# An antibody Fv against a helical face of bacterial acylphosphatase

A glutamate stands out from one helix of bacterial acylphosphatase, the target of this study, on a face it shares with aromatic and small nonpolar side chains. The binder is an antibody Fv whose heavy chain (HC) and light chain (LC) are each numbered sequentially. All structures and binding effects described here are computer predictions rather than measurements.

Target sequence: MTERQRRYFLVAGRVQGVGFRYFTRATACELGLGGFVRNRPDGLVEIEVEGEVVAMGEFEKAVRKGPPGARVETFTTEPRPLAASSPREFTIAV

Starting Fv: VH: EVQLQQSGADLVKPGASVKLSCTASGFNFIDEFMHWVKQRPEQGLEWIGRIFPMFGQTKYDPKFQGKATITTDTSSNTAYLQLSSLTSEDTAVYYCASQDLRYIPALDYWGQGTSVTVSS VL: DIQMTQSPASLSASVGETVTITCRASGNINGNLAWYQQKQGKSPQLLVYSADRLADGVPSRFSGSGSGTQYSLKINSLQPEDFGSYYCQHQLLGRITFGGGTKLEIK

Modelled complex:
């Protein structure tokens, strides 16, 4: 059986206006992960993501690096409870 | 309407290179993955790799590392597949296919295919 | 690395019959599975994504099911236009793998 986890990420640096949310969605989709990414008014990007633990590790590695043009200066993460129903989509939220 | 229009058939000699094209219309080219898939005569489908046009980032099946190079020209909404050092094993139909990152973890639109024949 | 074993490799059936094609993964793929139909001389077309969701325009006689490592495509009341080849596909860690295919022929 494959273990699943859910995590929250908070990303700071040059991370808004550089395609970061589109990069995050593409990465999640390719890895079969669900959740959302959102720009915060304070300039941070927040992410909540859920799925199989190996894919989650690859996701974190990719987002820490970010897309070309981004500069990730700080990156924090917290565990979250699994959603009641496994998300099937990853969205860019408002 | 979404369309993926591929370049015409090629007859090439062993050792040469070929560059196939796939031109997209009816969707936001830079915001979707573009995939290439090989199908040898009377055989199944083999994934070659994909590109994310927004950032130019590629990923390949290990079997095609060094054989295939995927690029894009975003100004013309065109993806390319270059195959090098051709052998008879490269004789196949090559398809491009798009993946809509908003909704579907699947290849939802396909080009018509380009036949490549490698013959001495 | 996930291996996909698709069975049967070929299948003959009559119009009106119900057929089932299976795809087995060597590890849990969590429903990240699609089914494609390829008619003779044509490009593949998406039938099912996310294991059990029909693509737009696909007749309701097609259905996908399964979880974990075992997945099926079912075609109820087979029609003449359904013959061709069928492929399962999964995407894991950014790589796509297709099953070996099932050729469906009408008796």
């Amino acid at each position: 059986m494959t273990e699943r986890q859910r995590r929250y990420f908070l990303v700071a640096g040059r991370v808004q206006g550089v395609g970061f949310r589109y990069f995050t969605r593409a990465t999640a989709c390719e890895l079969g992960l669900g959740g959302f990414v959102r720009n915060r008014p304070d300039g941070l990007v927040e992410i909540e993501v859920e799925g199989e633990v190996v894919a989650m590790g690859e996701f974190e590695k990719a987002v820490r690096k970010g897309p070309p043009g981004a500069r990730v200066e700080t990156f924090t993460t917290e565990p979250r409870p699994l959603a009641a129903s496994s998300p099937r989509e990853f969205t860019i939220a408002v | 309407e979404v369309q993926l229009q591929q370049s015409g058939a090629d007859l090439v000699k062993p050792g040469a290179s070929v560059k196939l094209s796939c031109t997209a219309s009816g969707f936001n080219f830079i915001d979707e993955f573009m995939h290439w898939v090989k199908q040898r005569p009377e055989q199944g489908l083999e994934w070659i790799g994909r590109i994310f046009p927004m950032f130019g980032q590629t990923k390949y099946d290990p079997k095609f590392q060094g054989k295939a190079t995927i690029t894009t020209d975003t100004s013309s909404n065109t993806a390319y597949l270059q195959l090098s050092s051709l052998t008879s094993e490269d004789t196949a139909v090559y398809y491009c296919a798009s993946q809509d990152l908003r909704y579907i973890p699947a290849l939802d639109y396909w080009g018509q295919g380009t036949s490549v024949t490698v013959s001495s | 690395d996930i291996q996909m074993t698709q069975s049967p490799a070929s299948l003959s059936a009559s119009v009106g019959e119900t057929v089932t094609i299976t795809c087995r993964a060597s590890g849990n793929i969590n429903g990240n599975l699609a089914w494609y139909q390829q008619k003779q001389g044509k490009s593949p077309q998406l039938l099912v994504y996310s294991a059990d969701r029909l693509a737009d325009g696909v007749p309701s006689r097609f259905s996908g099911s399964g979880s974990g490592t075992q997945y099926s495509l079912k075609i109820n009341s087979l029609q003449p236009e359904d013959f061709g080849s069928y492929y399962c596909q999964h995407q894991l860690l950014g790589r796509i793998t297709f099953g070996g295919g099932t050729k469906l022929e009408i008796k």

That glutamate, target E30, initially forms salt bridges with HC R50 and HC K59. HC F33, F52 and L101 gather around target A26, HC D31 pairs with target R25, and LC L93 rests against target L31, V54 and A55. Each mutant is built on and compared with the baseline, the best design up to that point.

## The central helix and the R88 flank

What HC R50P + LC S50G is predicted to do to binding is weaken it greatly. HC R50 pairs with target E30 in the baseline, whereas LC S50 only grazes target R88. The mutant has no reliable pose from which to read new contacts. Proline removes the charge and constrains the backbone, making it the likelier cause, although the mutations are not tested separately. Both are discarded.

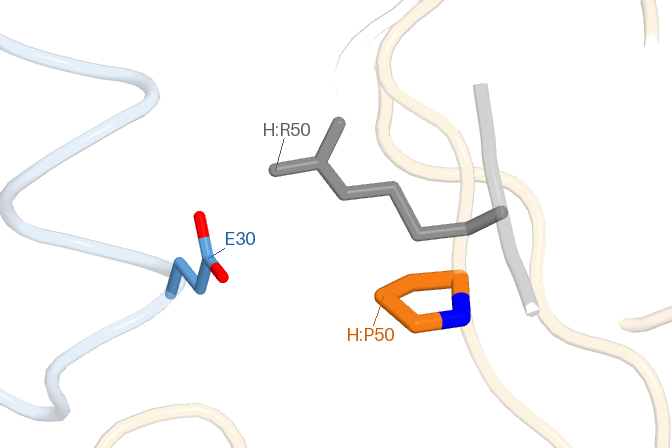
HC R50P near target E30, with the old side chain in gray, the new one in orange and target residues in blue. Each close-up shows one of several predicted models, with close polar atoms joined by dashes; the text counts only contacts that most of the models share.

Once HC L101R is introduced, the Fv is predicted to become a much weaker binder. The leucine, in CDR-H3, lies against target A26 and C29, and no dependable pose emerges with arginine. A long, charged side chain probably fits poorly on this small nonpolar patch, particularly with target R25 nearby. Leucine stays.

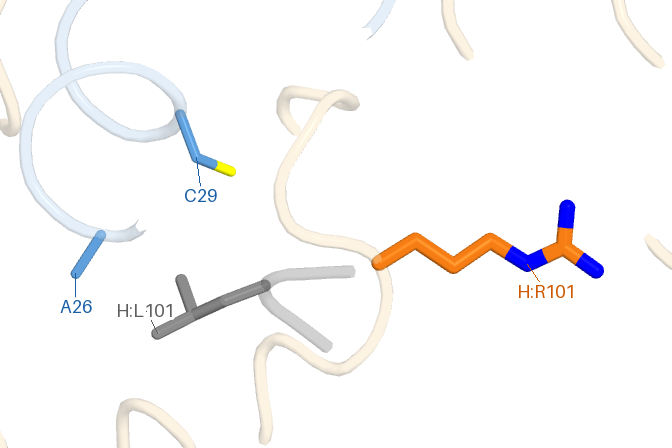
HC L101R overlaid on the baseline's pose, with target A26 and C29.

Introducing HC P105A + LC G31Y leaves predicted affinity about unchanged. Neither original residue has a persistent contact with the target. HC A105 now brushes target C29, LC Y31 lies against target R88, and HC L101 gains contact with target R25. The added contact brings no evident benefit, and the baseline stands.

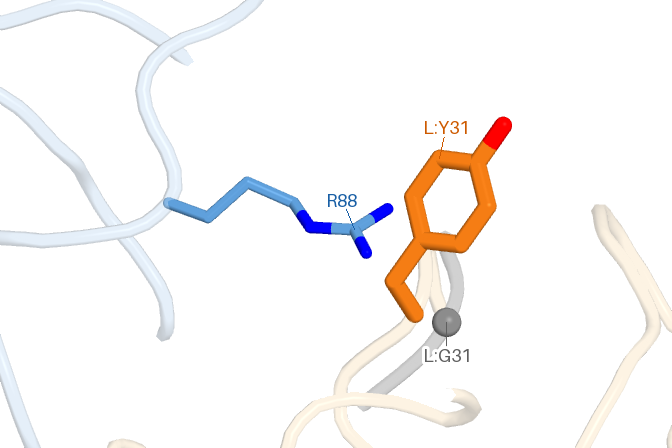
LC G31Y beside target R88.

As for LC S50P, the mutant is expected to bind about as tightly as the baseline. Proline, like serine, makes only glancing contact with target R88. The salt bridge between LC D52 and R88 disappears, while HC Q57 settles against target F23. Either that bridge contributes little or the changes offset one another. The mutation is not kept.

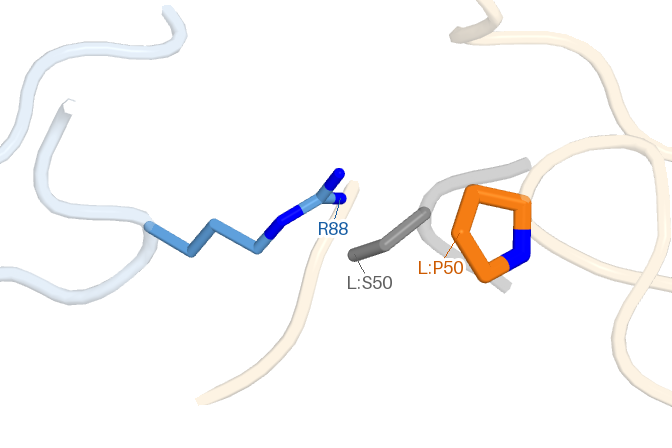
LC S50P beside target R88.

## The light-chain loops and CDR-H2

The model suggests that LC N30D + Q91R leaves affinity higher than before. LC N30, in CDR-L1, only skims target E52, whereas the aspartate forms a salt bridge with target R4. In CDR-L3, the arginine retains the glutamine's packing against target E30 and adds hydrogen bonds to the backbone of target C29 and E30. Arginine is well suited to donating to carbonyls exposed near the end of a helix. Either mutation or both could account for the gain, and both enter the baseline.

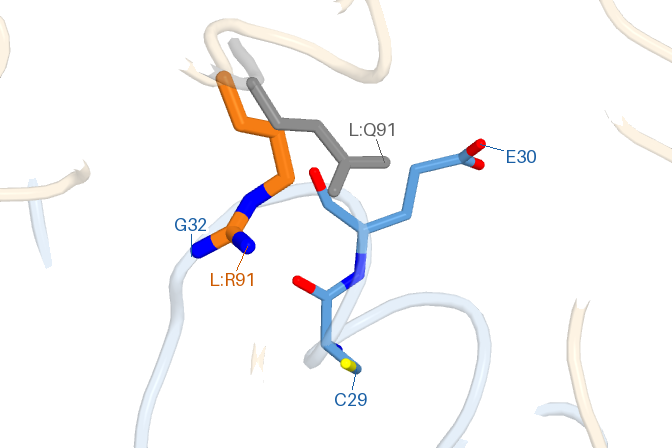
LC Q91R with target C29, E30 and G32.

According to the prediction, the LC L93M mutant binds about as well as the baseline. Methionine covers target L31, V54 and A55 as leucine does, and also reaches target E58. This patch appears to accept either nonpolar side chain without rewarding the extra reach. Leucine is retained.

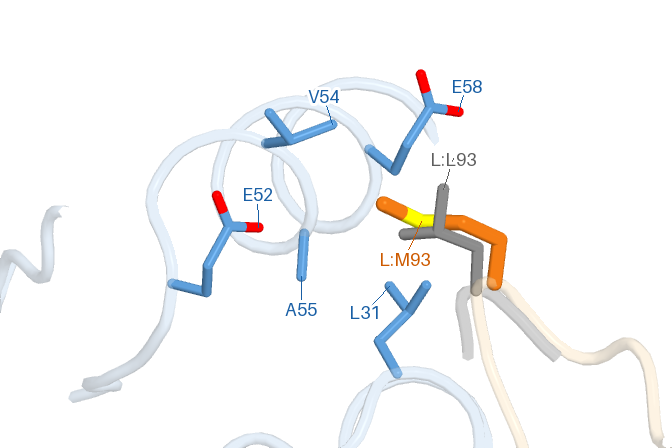
LC L93M with target L31, E52, V54, A55 and E58.

What HC F52Q + F55L is expected to do to binding is weaken it sharply. In CDR-H2, F52 sits over target A26, and F55 nestles among target G19, F23, P67 and P68. The mutant cannot be placed with confidence. Flat rings pack well against glycine, proline and other aromatics, so the loss of that surface is a plausible cause, though the share of each mutation is unknown. Neither is adopted.

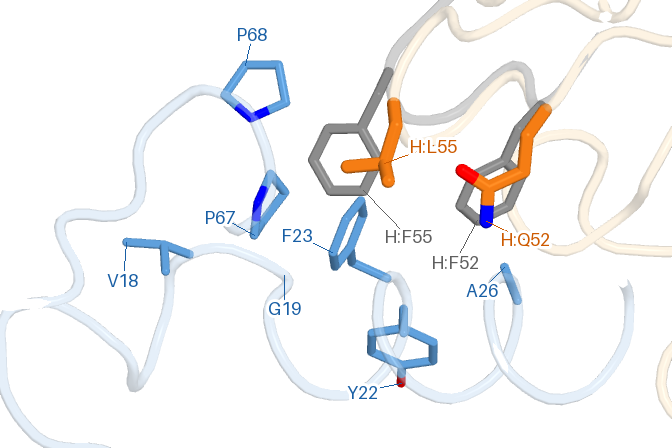
HC F52Q + F55L overlaid on the baseline's pose, with target residues including G19, F23, A26, P67 and P68.

Once HC F52Y is introduced, the Fv becomes a tighter binder in the prediction. Tyrosine lies against target A26 just as phenylalanine does, and no new hydrogen bond is identified. The mutation stands alone and so earns the credit, but the contacts do not explain why the hydroxyl helps. HC Y52 joins the baseline.

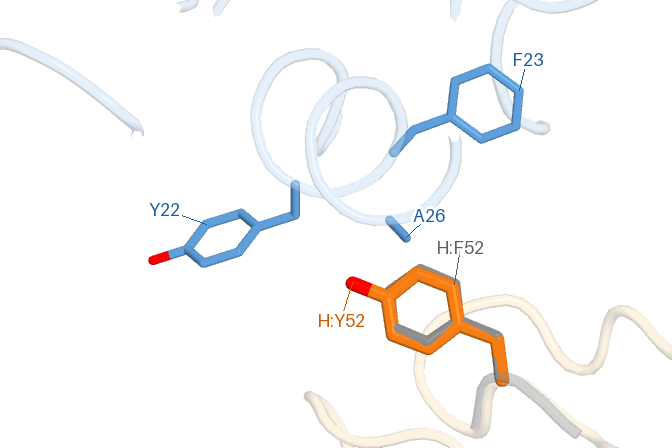
HC F52Y with target Y22, F23 and A26.

Introducing HC E32L + LC R91Q decreases predicted affinity. HC position 32 has no lasting target contact as either residue. The restored LC glutamine still leans on target E30 but lacks the arginine's hydrogen bond to its backbone. Nearby in the HC, I30 gains contact with target Y22 as D31 loses it. The missing hydrogen bond is a reasonable explanation, although an indirect effect of HC E32L remains possible. The baseline is unchanged.

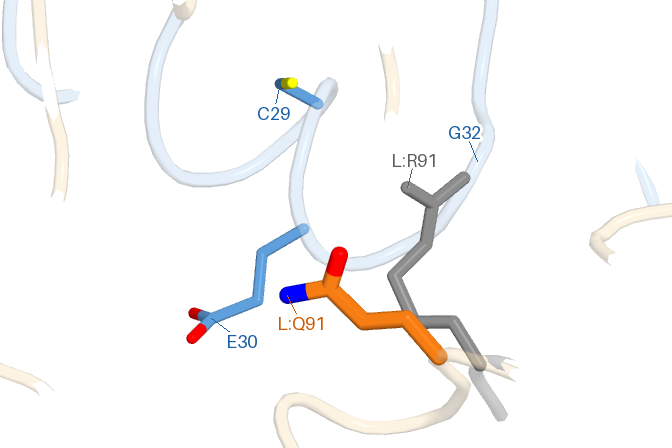
LC R91Q with target C29, E30 and G32.

In the case of HC F33I + Y52K, the mutant is predicted to bind far more loosely. Both original rings contact target A26, and HC F33 also lies along target E30. With a branched aliphatic residue and a lysine in their place, no trustworthy pose is found. As with HC F52Q + F55L, this suggests a need for aromatic cover on the helix without isolating either position. Both rings are kept.

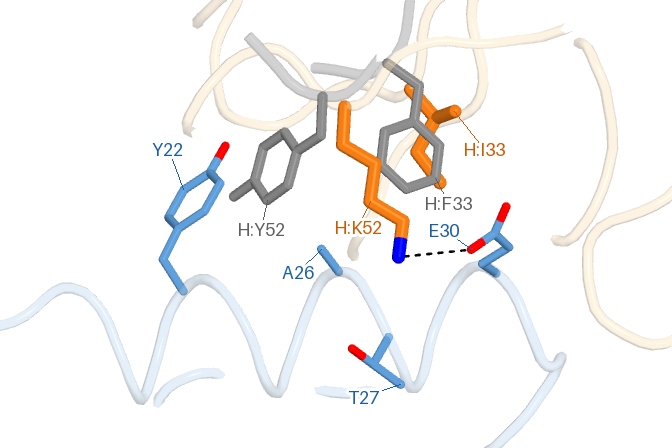
HC F33I + Y52K with target Y22, A26, T27 and E30.

## CDR-L1 and its surroundings

The model suggests that LC G31I + N32Q raises affinity above that of the baseline. Neither original residue holds a stable contact with the target. The isoleucine makes none either, and the glutamine only lightly touches target L31 and G32. However, LC R91 recovers its hydrogen bond to the backbone of target C29, which is absent from the preceding baseline. The benefit may therefore be indirect, through the positioning of that arginine. Both mutations are carried forward.

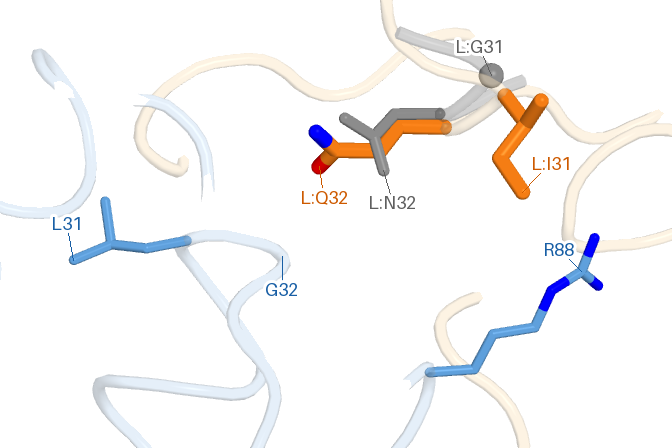
LC G31I + N32Q with target L31, G32 and R88.

According to the prediction, the HC Y52F + LC D30L mutant binds much worse than the baseline. HC F52 still covers target A26, but this reverses a mutation already found to be favorable. LC L30 exchanges the salt bridge with target R4 for packing against target T2 and E52, and LC R91 loses its hydrogen bond to the backbone of target E30. Both mutations probably contribute, with leucine a poor substitute for a charge partner in these polar surroundings. Neither is kept.

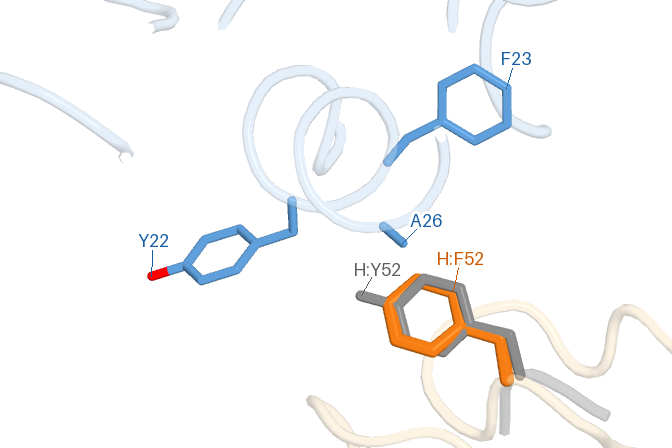
HC Y52F with target Y22, F23 and A26.

## CDR-H3 and neighboring helix contacts

What HC R102K + P105G does to binding, as modelled, is weaken it substantially. HC R102 sits close to the like charge of target R25, whereas the lysine has no consistent target contact. Position 105 remains out of contact, and HC L101 gains packing against target R25. These contacts do not account for the loss. Glycine may make CDR-H3 too flexible, which would fit the earlier tolerance of alanine, but the lysine could also be responsible. The mutant is set aside.

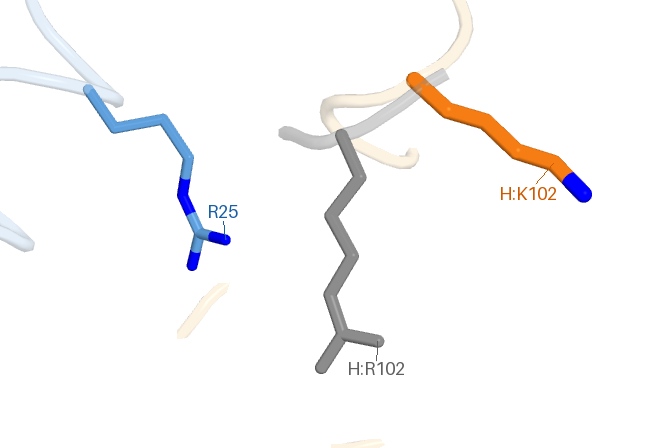
HC R102K near target R25.

Once LC N28Y + R91E is introduced, the Fv is expected to be a far weaker binder. Tyrosine turns slight contact with target M1 and T2 into packing against T2. LC E91 still lies against target E30, but brings a like charge next to it and cannot donate the arginine's hydrogen bonds to the target backbone. The charge reversal is the more likely cause, and the easing of the like-charge approach between HC R102 and target R25 does not compensate. The baseline is retained.

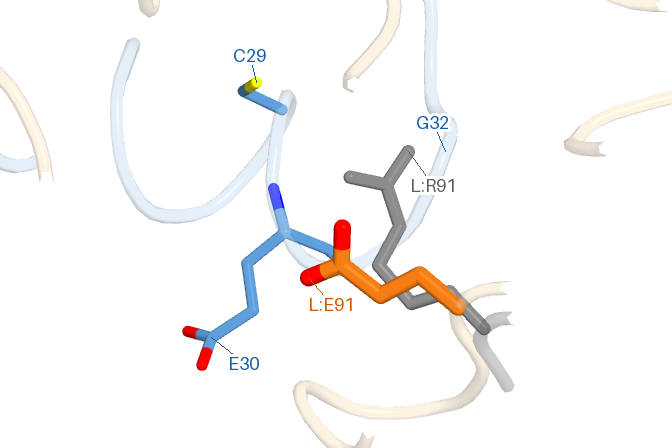
LC R91E with target C29, E30 and G32.

Introducing HC Q57E + LC R91Q greatly decreases computed affinity. HC position 57 loses its faint contact with target F23 and P68. LC Q91 keeps the packing on target E30 but gives up the hydrogen bonds to the C29 and E30 backbone, and HC R102 again moves away from target R25. Every mutant that removes LC R91 fares worse, which points to the arginine, although each carries another mutation. This pair is also dropped.

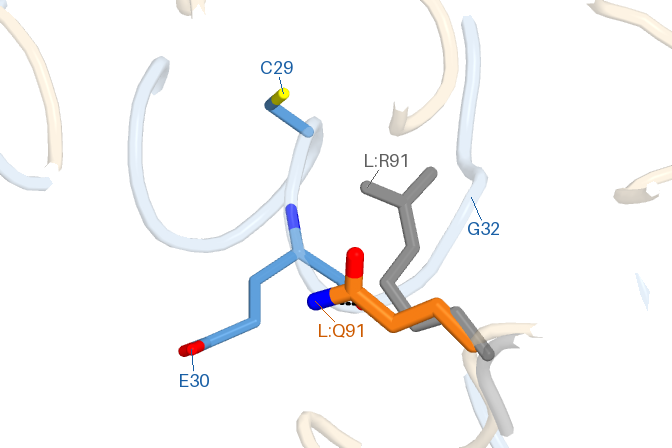
LC R91Q alongside target C29, E30 and G32.

With HC Y103R, the Fv is predicted to bind much as the baseline does. The tyrosine rests against target E89, whereas the arginine hardly reaches it and forms no salt bridge. An opposite charge nearby is evidently no guarantee of an ion pair, and the ring seems dispensable. Tyrosine remains in the baseline.

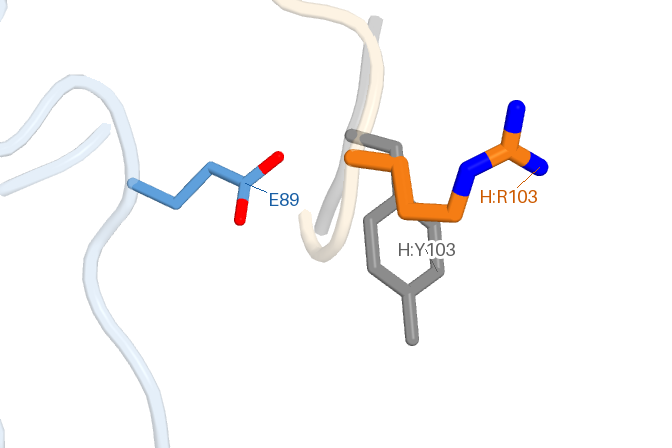
HC Y103R beside target E89.

The model suggests that HC F33Y + L101W leaves affinity far lower than before. HC Y33 preserves the packing on target A26 and E30 and adds a hydrogen bond to the A26 backbone, while LC L93 gains contact with target E58. HC W101, however, loses the leucine's close fit against target A26 and C29 and only grazes R25 and C29. Together with HC L101R, this suggests little room for a larger side chain, though a cost from HC F33Y is not excluded. Neither mutation is adopted.

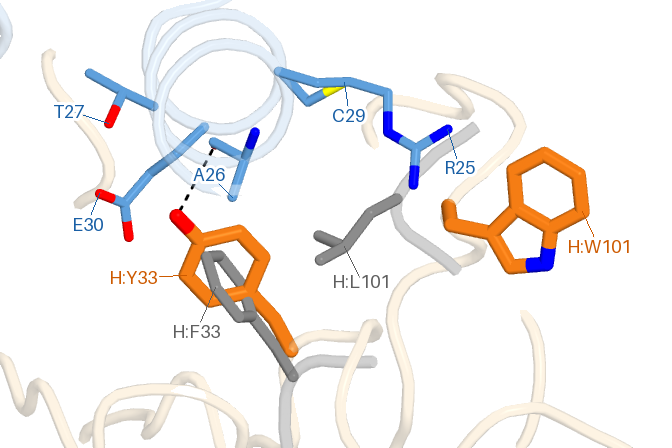
HC F33Y + L101W with target R25, A26, T27, C29 and E30.

## The interface as a whole

The best design carries HC F52Y and LC N30D + G31I + N32Q + Q91R. It is predicted to bind far better than the starting Fv, with a confidently modelled interface.

Final Fv: VH: EVQLQQSGADLVKPGASVKLSCTASGFNFIDEFMHWVKQRPEQGLEWIGRIYPMFGQTKYDPKFQGKATITTDTSSNTAYLQLSSLTSEDTAVYYCASQDLRYIPALDYWGQGTSVTVSS VL: DIQMTQSPASLSASVGETVTITCRASGNIDIQLAWYQQKQGKSPQLLVYSADRLADGVPSRFSGSGSGTQYSLKINSLQPEDFGSYYCQHRLLGRITFGGGTKLEIK

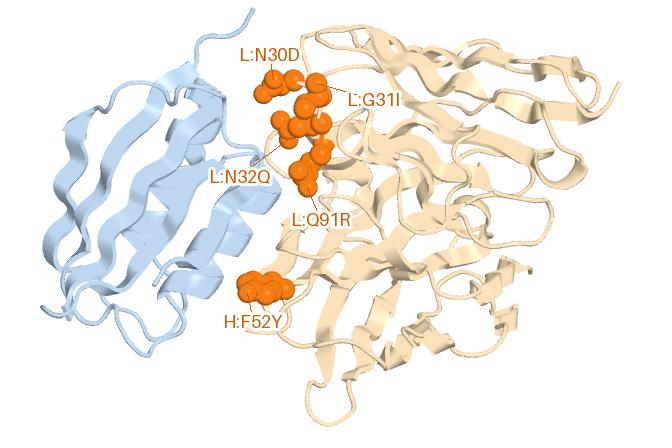
The final complex, with the target in pale blue, the Fv in pale orange and side chains that differ from the start as orange spheres.

The predictions favor positive charge around target E30: HC R50 and K59 for salt bridges, and LC R91 for hydrogen bonds to the adjoining backbone. Acidic residues at HC 31 and LC 30 complement target R25 and R4. The nonpolar face appears to want aromatic rings at HC 33, 52 and 55, with tyrosine preferred at 52, and a compact aliphatic side chain at HC 101. Leucine and methionine serve about equally at LC 93, and the LC I31 and Q32 pair is favored despite little direct contact.

The predictions argue against replacing the HC rings with nonaromatic residues, putting a large or charged side chain at HC 101, or removing the arginines around target E30. Glycine at HC 105 with lysine at HC 102 is likewise disfavored. Much of this evidence comes from paired mutations, so individual contributions remain inferred. Changes facing target R88 and E89 have little predicted effect, and the computed preferences center on the helix around A26 and E30.